Scientist: The target is large ribosomal subunit protein uL24: MSKQPRKQRKALYTAPLHKRHNSMSVHLSDDLKEEFNRRSFPVRKGDSVEIVRGDFRGTEGKVEGVDLKNYRVLVDGASSQKQDGSKLYQPIHPSNLVLTEIYLDDERRNQALNRKV

The starting design is a 68-residue minibinder: QESLAIQLYRPFQAMLRLLKKIRDRREAEEAVEETLRYIRRRFAGYDIEEAVRRYRRIFRRNIRRLFQ

Co-folded model of the target and the binder:
Amino acid sequence: MSKQPRKQRKALYTAPLHKRHNSMSVHLSDDLKEEFNRRSFPVRKGDSVEIVRGDFRGTEGKVEGVDLKNYRVLVDGASSQKQDGSKLYQPIHPSNLVLTEIYLDDERRNQALNRKV
Amino acid sequence: QESLAIQLYRPFQAMLRLLKKIRDRREAEEAVEETLRYIRRRFAGYDIEEAVRRYRRIFRRNIRRLFQ
Repeated sequence: MSKQPRKQRKALYTAPLHKRHNSMSVHLSDDLKEEFNRRSFPVRKGDSVEIVRGDFRGTEGKVEGVDLKNYRVLVDGASSQKQDGSKLYQPIHPSNLVLTEIYLDDERRNQALNRKV
Repeated sequence: QESLAIQLYRPFQAMLRLLKKIRDRREAEEAVEETLRYIRRRFAGYDIEEAVRRYRRIFRRNIRRLFQ
């Protein structure tokens, strides 16, 4: 019974309802942490991620979209197919994702990723 | 027009993808050394030896993970 309510209250307060999110950060894989010397980076369509929690745990897929309004990520492979052939994505919270490949065709993004000081 | 960082990242990610497909440990180890030789040759004249050491470490860790 003696759960620590401080951790629950912190989770409730870390995502203010009306805060505008310009980006959505996801933790880097160990390989990317070592390559870029940082723990996390804003995820974008075209990146590859692994799902590390939930029903799709172990799935690796490309980011198909980022929903900043609901703070969710759409991942190829975390979906089901409708009868009409379209996909129904299961939105994934970024805390359940790890970046495994970053799409680097943008020099601005490269500069942000490699900025050390 | 591409920075050195982007140019180095491409063979790095390509090798990580290739390691997931190779089924023989010796073949994987040989492919890593070939990729590092390619990087040294292609980027000769740049200060890349720290990147090469880092890449070798990362690739060997992946081989251990994939083939244990």

Where does it sit?

Colleague: Against a largely acidic surface. Binder helix 1 runs past target Phe36, Glu101, Ile102 and Leu104, while helix 3 faces target Asp30, Asp31, Glu34 and Glu35. Every structure and binding effect here is computed, not measured.

Scientist: Take Ser3Arg/Gln13Ile/Tyr55Arg/Arg57Asn. On the target, Ser3 hydrogen-bonds to Glu107 and Asn110, Gln13 touches Glu101, Tyr55 hydrogen-bonds to Glu35, and Arg57 pairs with Glu34.

Colleague: Predicted affinity is far lower than the start's. Arg55 forms a salt bridge with target Glu35, but that apparently cannot repay the lost hydrogen bonds at position 3 and bridge at 57.

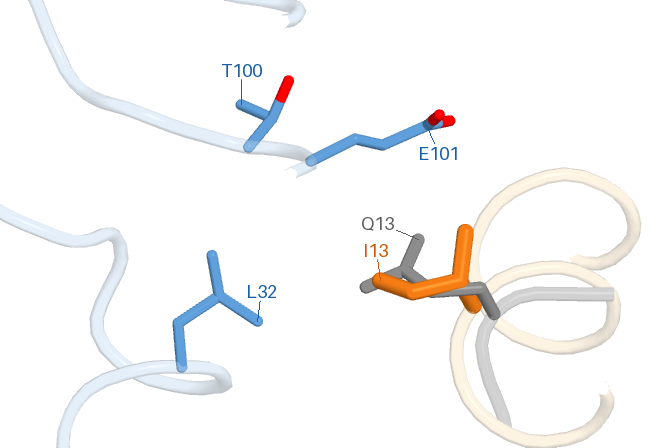
Gln13Ile, with the old side chain gray, the new one orange, and target Leu32, Thr100 and Glu101 blue. These views use one predicted model apiece and draw its polar contacts as dashes; the description keeps to bonds found in a majority of the models.

Scientist: And Tyr9Leu/Arg54Tyr/Ile58Lys/Arg61His? Tyr9 lies against target Phe36 and Leu104; the others cover target Asp31, Glu34 and Glu35.

Colleague: It is expected to hurt badly, and the binder has no reliable placement. Removing two arginines that pair with acids is a plausible cause.

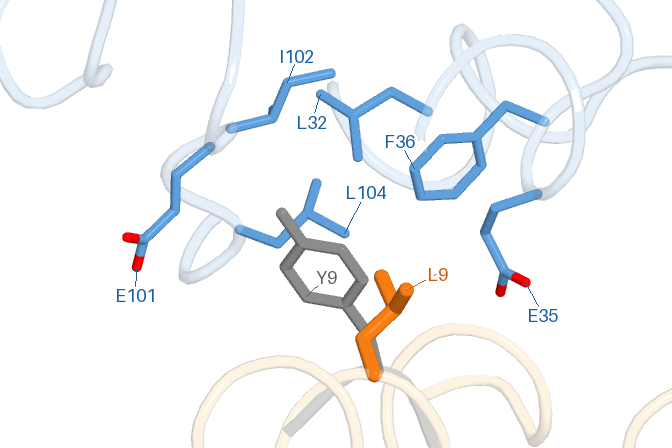
Tyr9Leu, overlaid on the earlier pose, near target Phe36, Ile102 and Leu104.

Scientist: What about Ile6Met/Gln13Glu/Arg54Ala/Arg65Asn? Ile6 touches target Glu107 and Asn110, Gln13 meets Glu101, and the arginines bridge to Glu35 and Asp30.

Colleague: This mutant is predicted to diminish binding sharply, with no dependable pose. It removes positive charge and adds negative charge, probably a poor match for an acidic site.

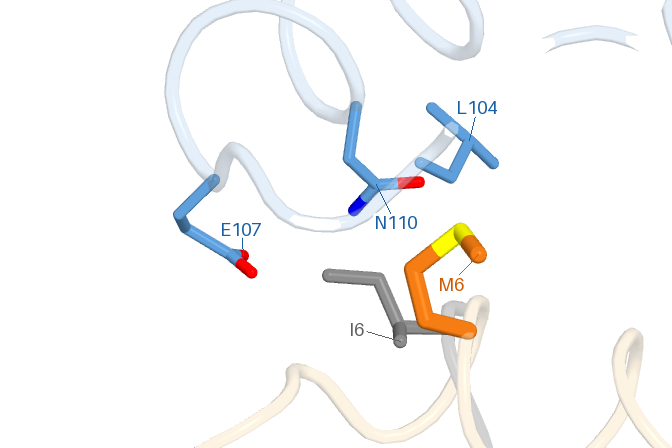
Ile6Met, overlaid on the earlier pose, near target Leu104, Glu107 and Asn110.

Scientist: Ile6Val/Tyr55His changes that same isoleucine, plus the tyrosine lying against target Glu35. What happens?

Colleague: Predicted affinity is higher, so this becomes the incumbent, the design that further substitutions build on. Val6 still touches target Asn110, and His55 keeps both the packing and the hydrogen bond with Glu35. Smaller side chains may fit more comfortably, though neither can be credited alone.

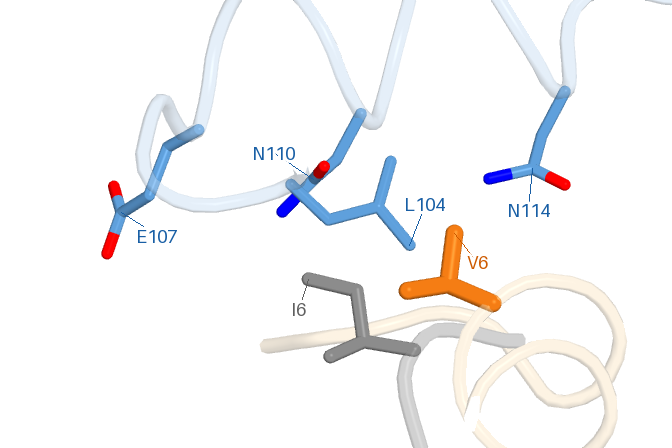
Ile6Val beside target Leu104, Glu107 and Asn110.

Scientist: Consider Glu2Gln/Arg17Val/His55Gln/Ile58Val. Glu2 has no steady partner, Arg17 pairs with target Glu101, His55 bonds to Glu35, and Ile58 rests on Asp31 and Glu34.

Colleague: Against the incumbent, it is expected to hurt greatly. No convincing complex emerges, perhaps because the Arg17 bridge goes while helix 3 loses packing surface.

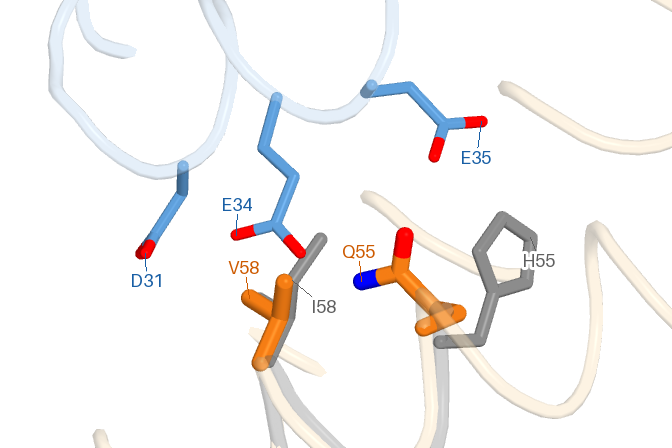
Ile58Val/His55Gln, overlaid on the earlier pose, near target Asp31, Glu34 and Glu35.

Scientist: How does Val6Ser/Gln13Val/Ile58Tyr/Arg61Met fare? Val6 touches target Asn110, Gln13 now hydrogen-bonds to Glu101 and the Thr100 backbone, and the other two engage Asp31 and Glu34.

Colleague: Predicted affinity is much lower, and the pose is uncertain. Methionine cannot replace the salt bridges of Arg61, and tyrosine may crowd position 58.

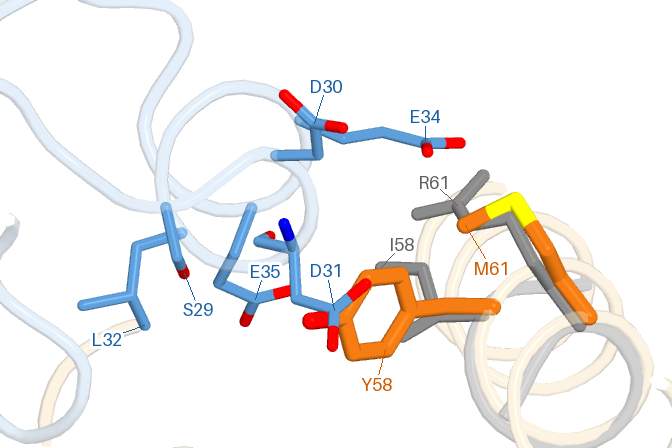
Ile58Tyr/Arg61Met, overlaid on the earlier pose, near target Asp31, Glu34 and Glu35.

Scientist: And Phe12Met/Gln13Met/Arg23Glu/Glu50Asp? Phe12 leans on target Glu35, Gln13 makes those hydrogen bonds, and the other two have no stable target contact.

Colleague: It is predicted to boost binding and becomes the incumbent. Met12 and Met13 lie against target Glu35 and Glu101 respectively, and binder Leu16 gains contact with Asp31. The glutamine's hydrogen bonds seem dispensable; flexible methionines may mould better to the surface, though their share isn't isolated.

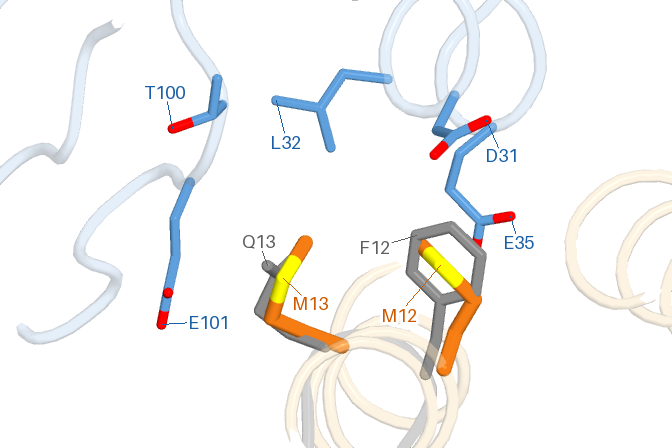
Gln13Met/Phe12Met beside target Leu32, Glu35 and Glu101.

Scientist: What of Ala5Pro/Tyr9Val/Glu30Arg/Thr35His? Ala5 grazes target Glu35 and Asn114. Tyr9 contacts target Leu32, Phe36 and Leu104 and bonds to the Ile102 backbone. Binder positions 30 and 35, on helix 2, have no steady partners.

Colleague: This is expected to help, and all four substitutions carry forward. Val9 sits against target Glu35, Phe36 and Leu104, while Pro5 only brushes Asn114. Binder Met13 gains target Leu32 and Ile102, and binder Arg10 gains a bridge to Asp105. A smaller residue at 9 may let its neighbours settle closer.

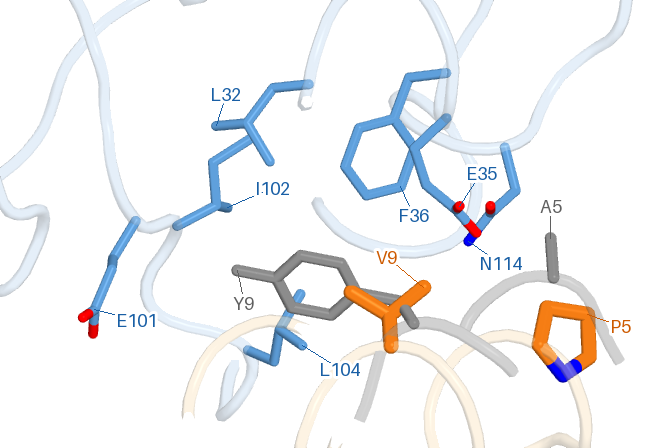
Tyr9Val/Ala5Pro beside target Phe36, Ile102, Leu104 and Asn114.

Scientist: Take Val6Ser/Arg57Glu. Val6 now touches target Leu104 and Asn110, and Arg57 pairs with Glu34.

Colleague: Predicted affinity is far lower. Ser6 hydrogen-bonds to target Asn110 but gives up Leu104, Glu57 finds no partner, and binder Arg65 loses Asp30. Lost nonpolar contact and charge reversal beside an acid could both contribute.

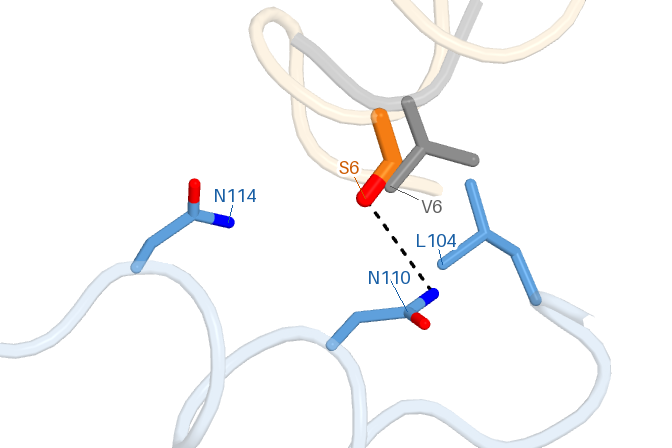
Val6Ser beside target Leu104, Asn110 and Asn114.

Scientist: And Met13Asn/Arg61Lys? Met13 nestles among target Leu32, Glu101, Ile102 and Leu104, while Arg61 bridges Asp31 and Glu34.

Colleague: The pair is predicted to diminish binding greatly, leaving no trustworthy pose. Asparagine is probably too short and polar for that patch, and lysine, though positive, may span two acids less well than arginine.

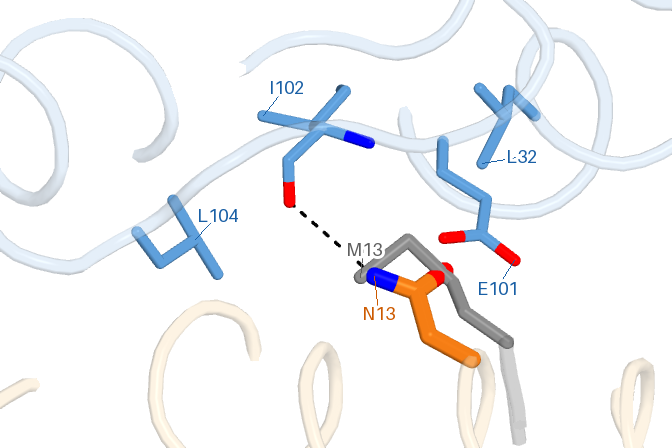
Met13Asn beside target Leu32, Glu101, Ile102 and Leu104.

Scientist: What about Arg42Lys/His55Tyr? Arg42 has no steady target contact, and His55 hydrogen-bonds to target Glu35.

Colleague: It is expected to hurt severely, with placement unresolved. Suspicion falls on position 55, since it faces the target. Yet tyrosine bonds to Glu35 in the starting design, so the contacts don't explain a loss this large.

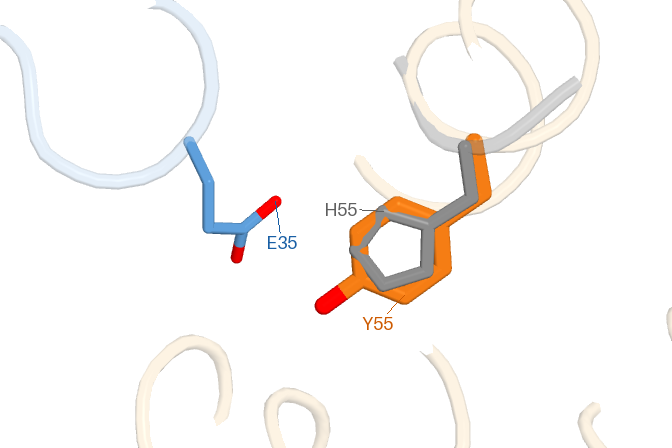
His55Tyr, overlaid on the earlier pose, near target Glu35.

Scientist: Consider Arg10Ala/Arg61Gln. Arg10 pairs with target Asp105 and bonds to the Leu104 backbone; Arg61 holds Asp31 and Glu34.

Colleague: Predicted affinity is much lower. Ala10 merely brushes target Leu104, and Gln61 hardly reaches Glu34. The missing salt bridges on both helices are the likely cause.

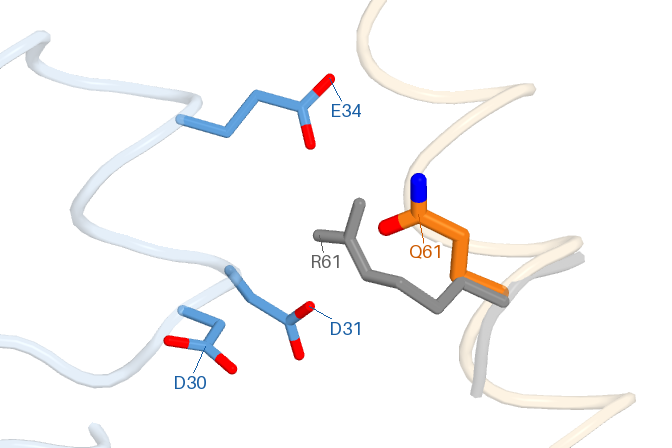
Arg61Gln beside target Asp30, Asp31 and Glu34.

Scientist: How about Met12Tyr/Arg17Tyr/Ile58Tyr/Arg61Val? Met12 touches target Glu35, Arg17 pairs with Glu101, and the others meet Asp31 and Glu34.

Colleague: That is predicted to diminish binding steeply, and no clear docking remains. Two bridging arginines disappear, and three bulky rings may be hard to accommodate.

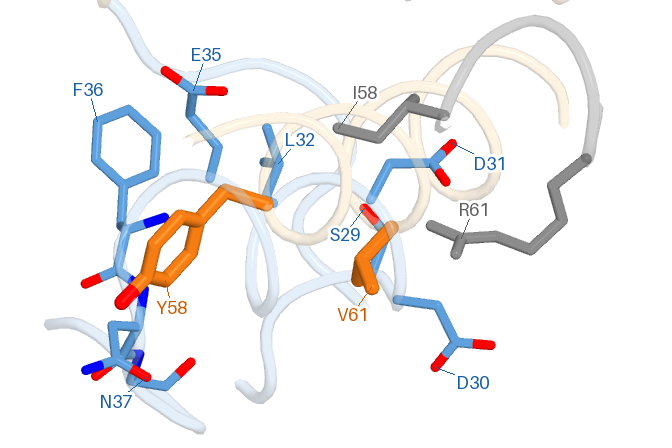
Ile58Tyr/Arg61Val, overlaid on the earlier pose, near target Asp30, Asp31 and Glu35.

Scientist: And Pro5Phe/Val9Tyr/Ile48Val/His55Tyr? Pro5 grazes target Asn114, Val9 touches Glu35, Phe36 and Leu104, and His55 bonds to Glu35. Ile48, in a loop, has no steady partner.

Colleague: It is expected to hurt considerably. Phe5 reaches target Phe36, Leu113 and Asn114, and both tyrosines make hydrogen bonds. However, binder Arg10 loses its Asp105 bridge and Met13 loses Leu32, suggesting that added bulk displaces more useful contacts.

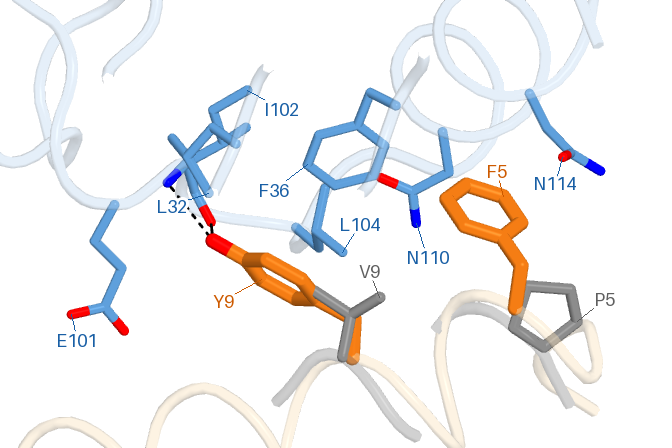
Val9Tyr/Pro5Phe beside target Phe36, Ile102, Leu104 and Asn114.

Scientist: Take Arg17Phe/Asn62Asp. Arg17 bridges to target Glu101, and Asn62 hydrogen-bonds to target Asp31.

Colleague: Predicted affinity is far lower, without a credible pose. Phenylalanine cannot form a salt bridge, and the new aspartate probably repels Asp31.

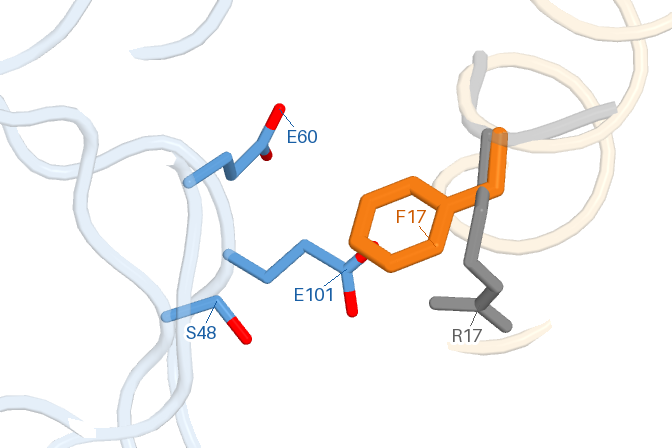
Arg17Phe, overlaid on the earlier pose, near target Ser48, Glu60 and Glu101.

Scientist: What about Pro5Phe/Val9Tyr/His35Phe/His55Gln? Again Pro5 is near target Asn114, Val9 on Phe36 and Leu104, and His55 on Glu35; binder His35 has no steady partner.

Colleague: This mutant is predicted to diminish binding markedly. Phe5 and Tyr9 both reach target Phe36, but binder Met13 loses Leu32 and Ile102, and Gln55 makes no lasting contact. Both mutants with this aromatic pair loosen Met13's packing, which supports the crowding explanation, although both also replace His55.

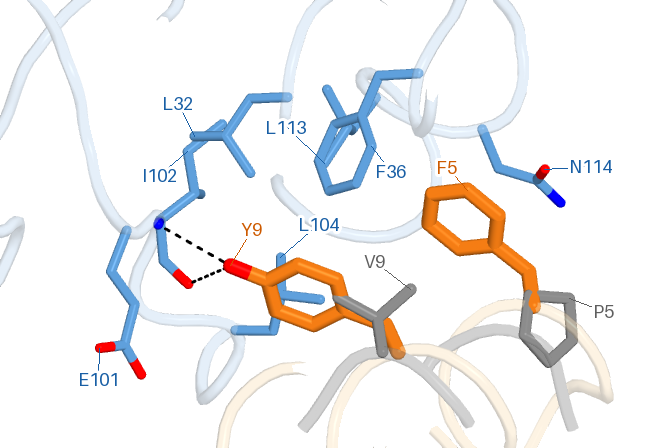
Val9Tyr/Pro5Phe beside target Leu32, Phe36, Ile102 and Leu113.

Scientist: And Met13Ile/Lys20Glu/Ile58Val/Arg61Gln? Met13 occupies the patch around target Leu32, Lys20 pairs with Glu60, and the others contact Asp31 and Glu34.

Colleague: It is expected to hurt greatly, and the binder's position is undetermined. Reversing the charge at 20 and removing it at 61 probably matter; the shorter, branched residues may also pack poorly.

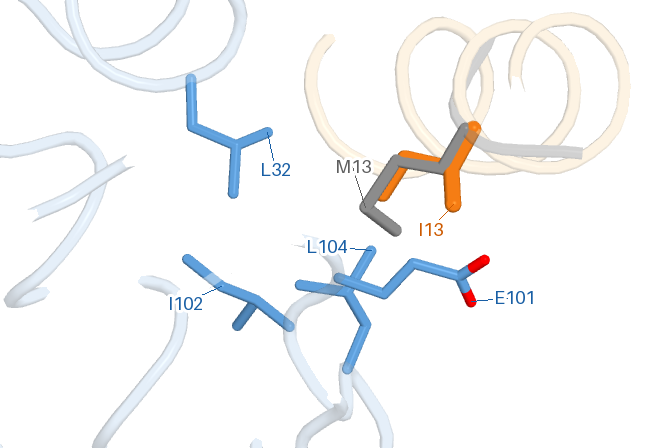
Met13Ile, overlaid on the earlier pose, near target Leu32, Ile102 and Leu104.

Scientist: Consider Val6Tyr/Met13Lys/Leu16Asp/Arg54Leu. Val6 and Met13 share target Leu104, Leu16 touches Asp31, and Arg54 bridges to Glu35.

Colleague: Predicted affinity is much lower, with no settled pose. Likely liabilities include a charge in the mostly nonpolar patch, an acid facing target Asp31, and the lost bridge.

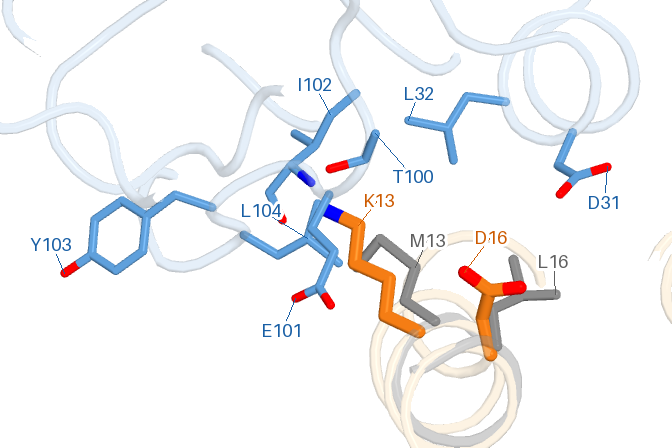
Met13Lys/Leu16Asp, overlaid on the earlier pose, near target Asp31, Leu32 and Ile102.

Scientist: How does Val6Leu/Leu16Tyr/Arg17Phe/Arg65Lys fare? Val6 meets target Leu104 and Asn110, Leu16 meets Asp31, and the arginines pair with Glu101 and Asp30.

Colleague: It is predicted to diminish binding strongly, and no reliable arrangement appears. Larger residues at 6 and 16 may crowd the interface while the Arg17 bridge is lost.

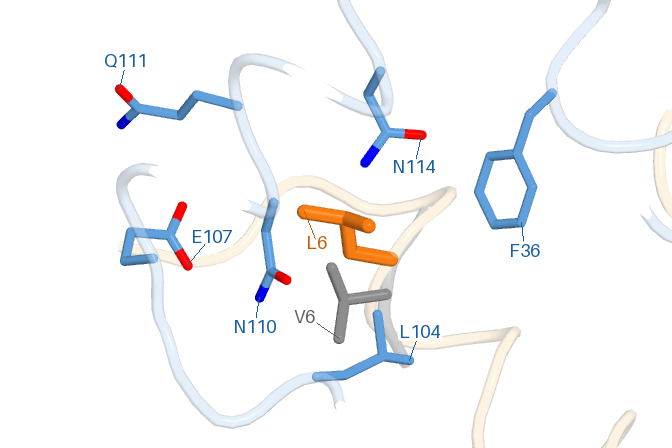
Val6Leu, overlaid on the earlier pose, near target Phe36, Leu104 and Asn110.

Scientist: Which design comes out best?

Colleague: The incumbent carrying Ile6Val/Tyr55His, Phe12Met/Gln13Met/Arg23Glu/Glu50Asp and Ala5Pro/Tyr9Val/Glu30Arg/Thr35His. Its predicted affinity is far higher than the start's, and its interface is confidently modelled.

Its sequence is: QESLPVQLVRPMMAMLRLLKKIEDRREAERAVEEHLRYIRRRFAGYDIEDAVRRHRRIFRRNIRRLFQ

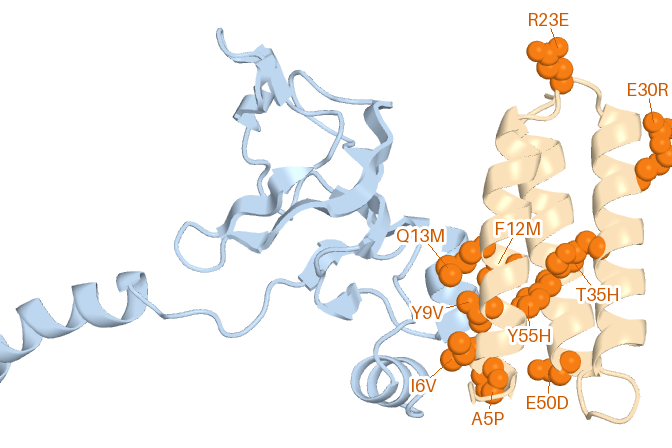
The final complex, with the target pale blue, the binder pale orange, and side chains that differ from the start as orange spheres.

Scientist: So what does this target want from a binder?

Colleague: The predictions favor a compact nonpolar centre bordered by positive charge. On binder helix 1, that means small valines at 6 and 9 against target Leu104, a flexible methionine at 13 reaching Leu32 and Ile102, and Met12 and Leu16 packing alongside. Around them, binder Arg10, Arg17 and Lys20 pair with target Asp105, Glu101 and Glu60.

On helix 3, they favor arginines at 54, 57, 61 and 65 facing the target's acidic helix. Binder Ile58 packs between them, while His55 and Asn62 hydrogen-bond to target Glu35 and Asp31.

They disfavor removing those arginines, placing acids opposite target acids, putting asparagine or lysine at 13, and adding aromatic bulk at 5 and 9 together. Every mutant replacing Arg17, Arg54, Ile58 or Arg61 has far lower predicted affinity. Because substitutions always come in groups, though, the overall pattern is better supported than any single position's role.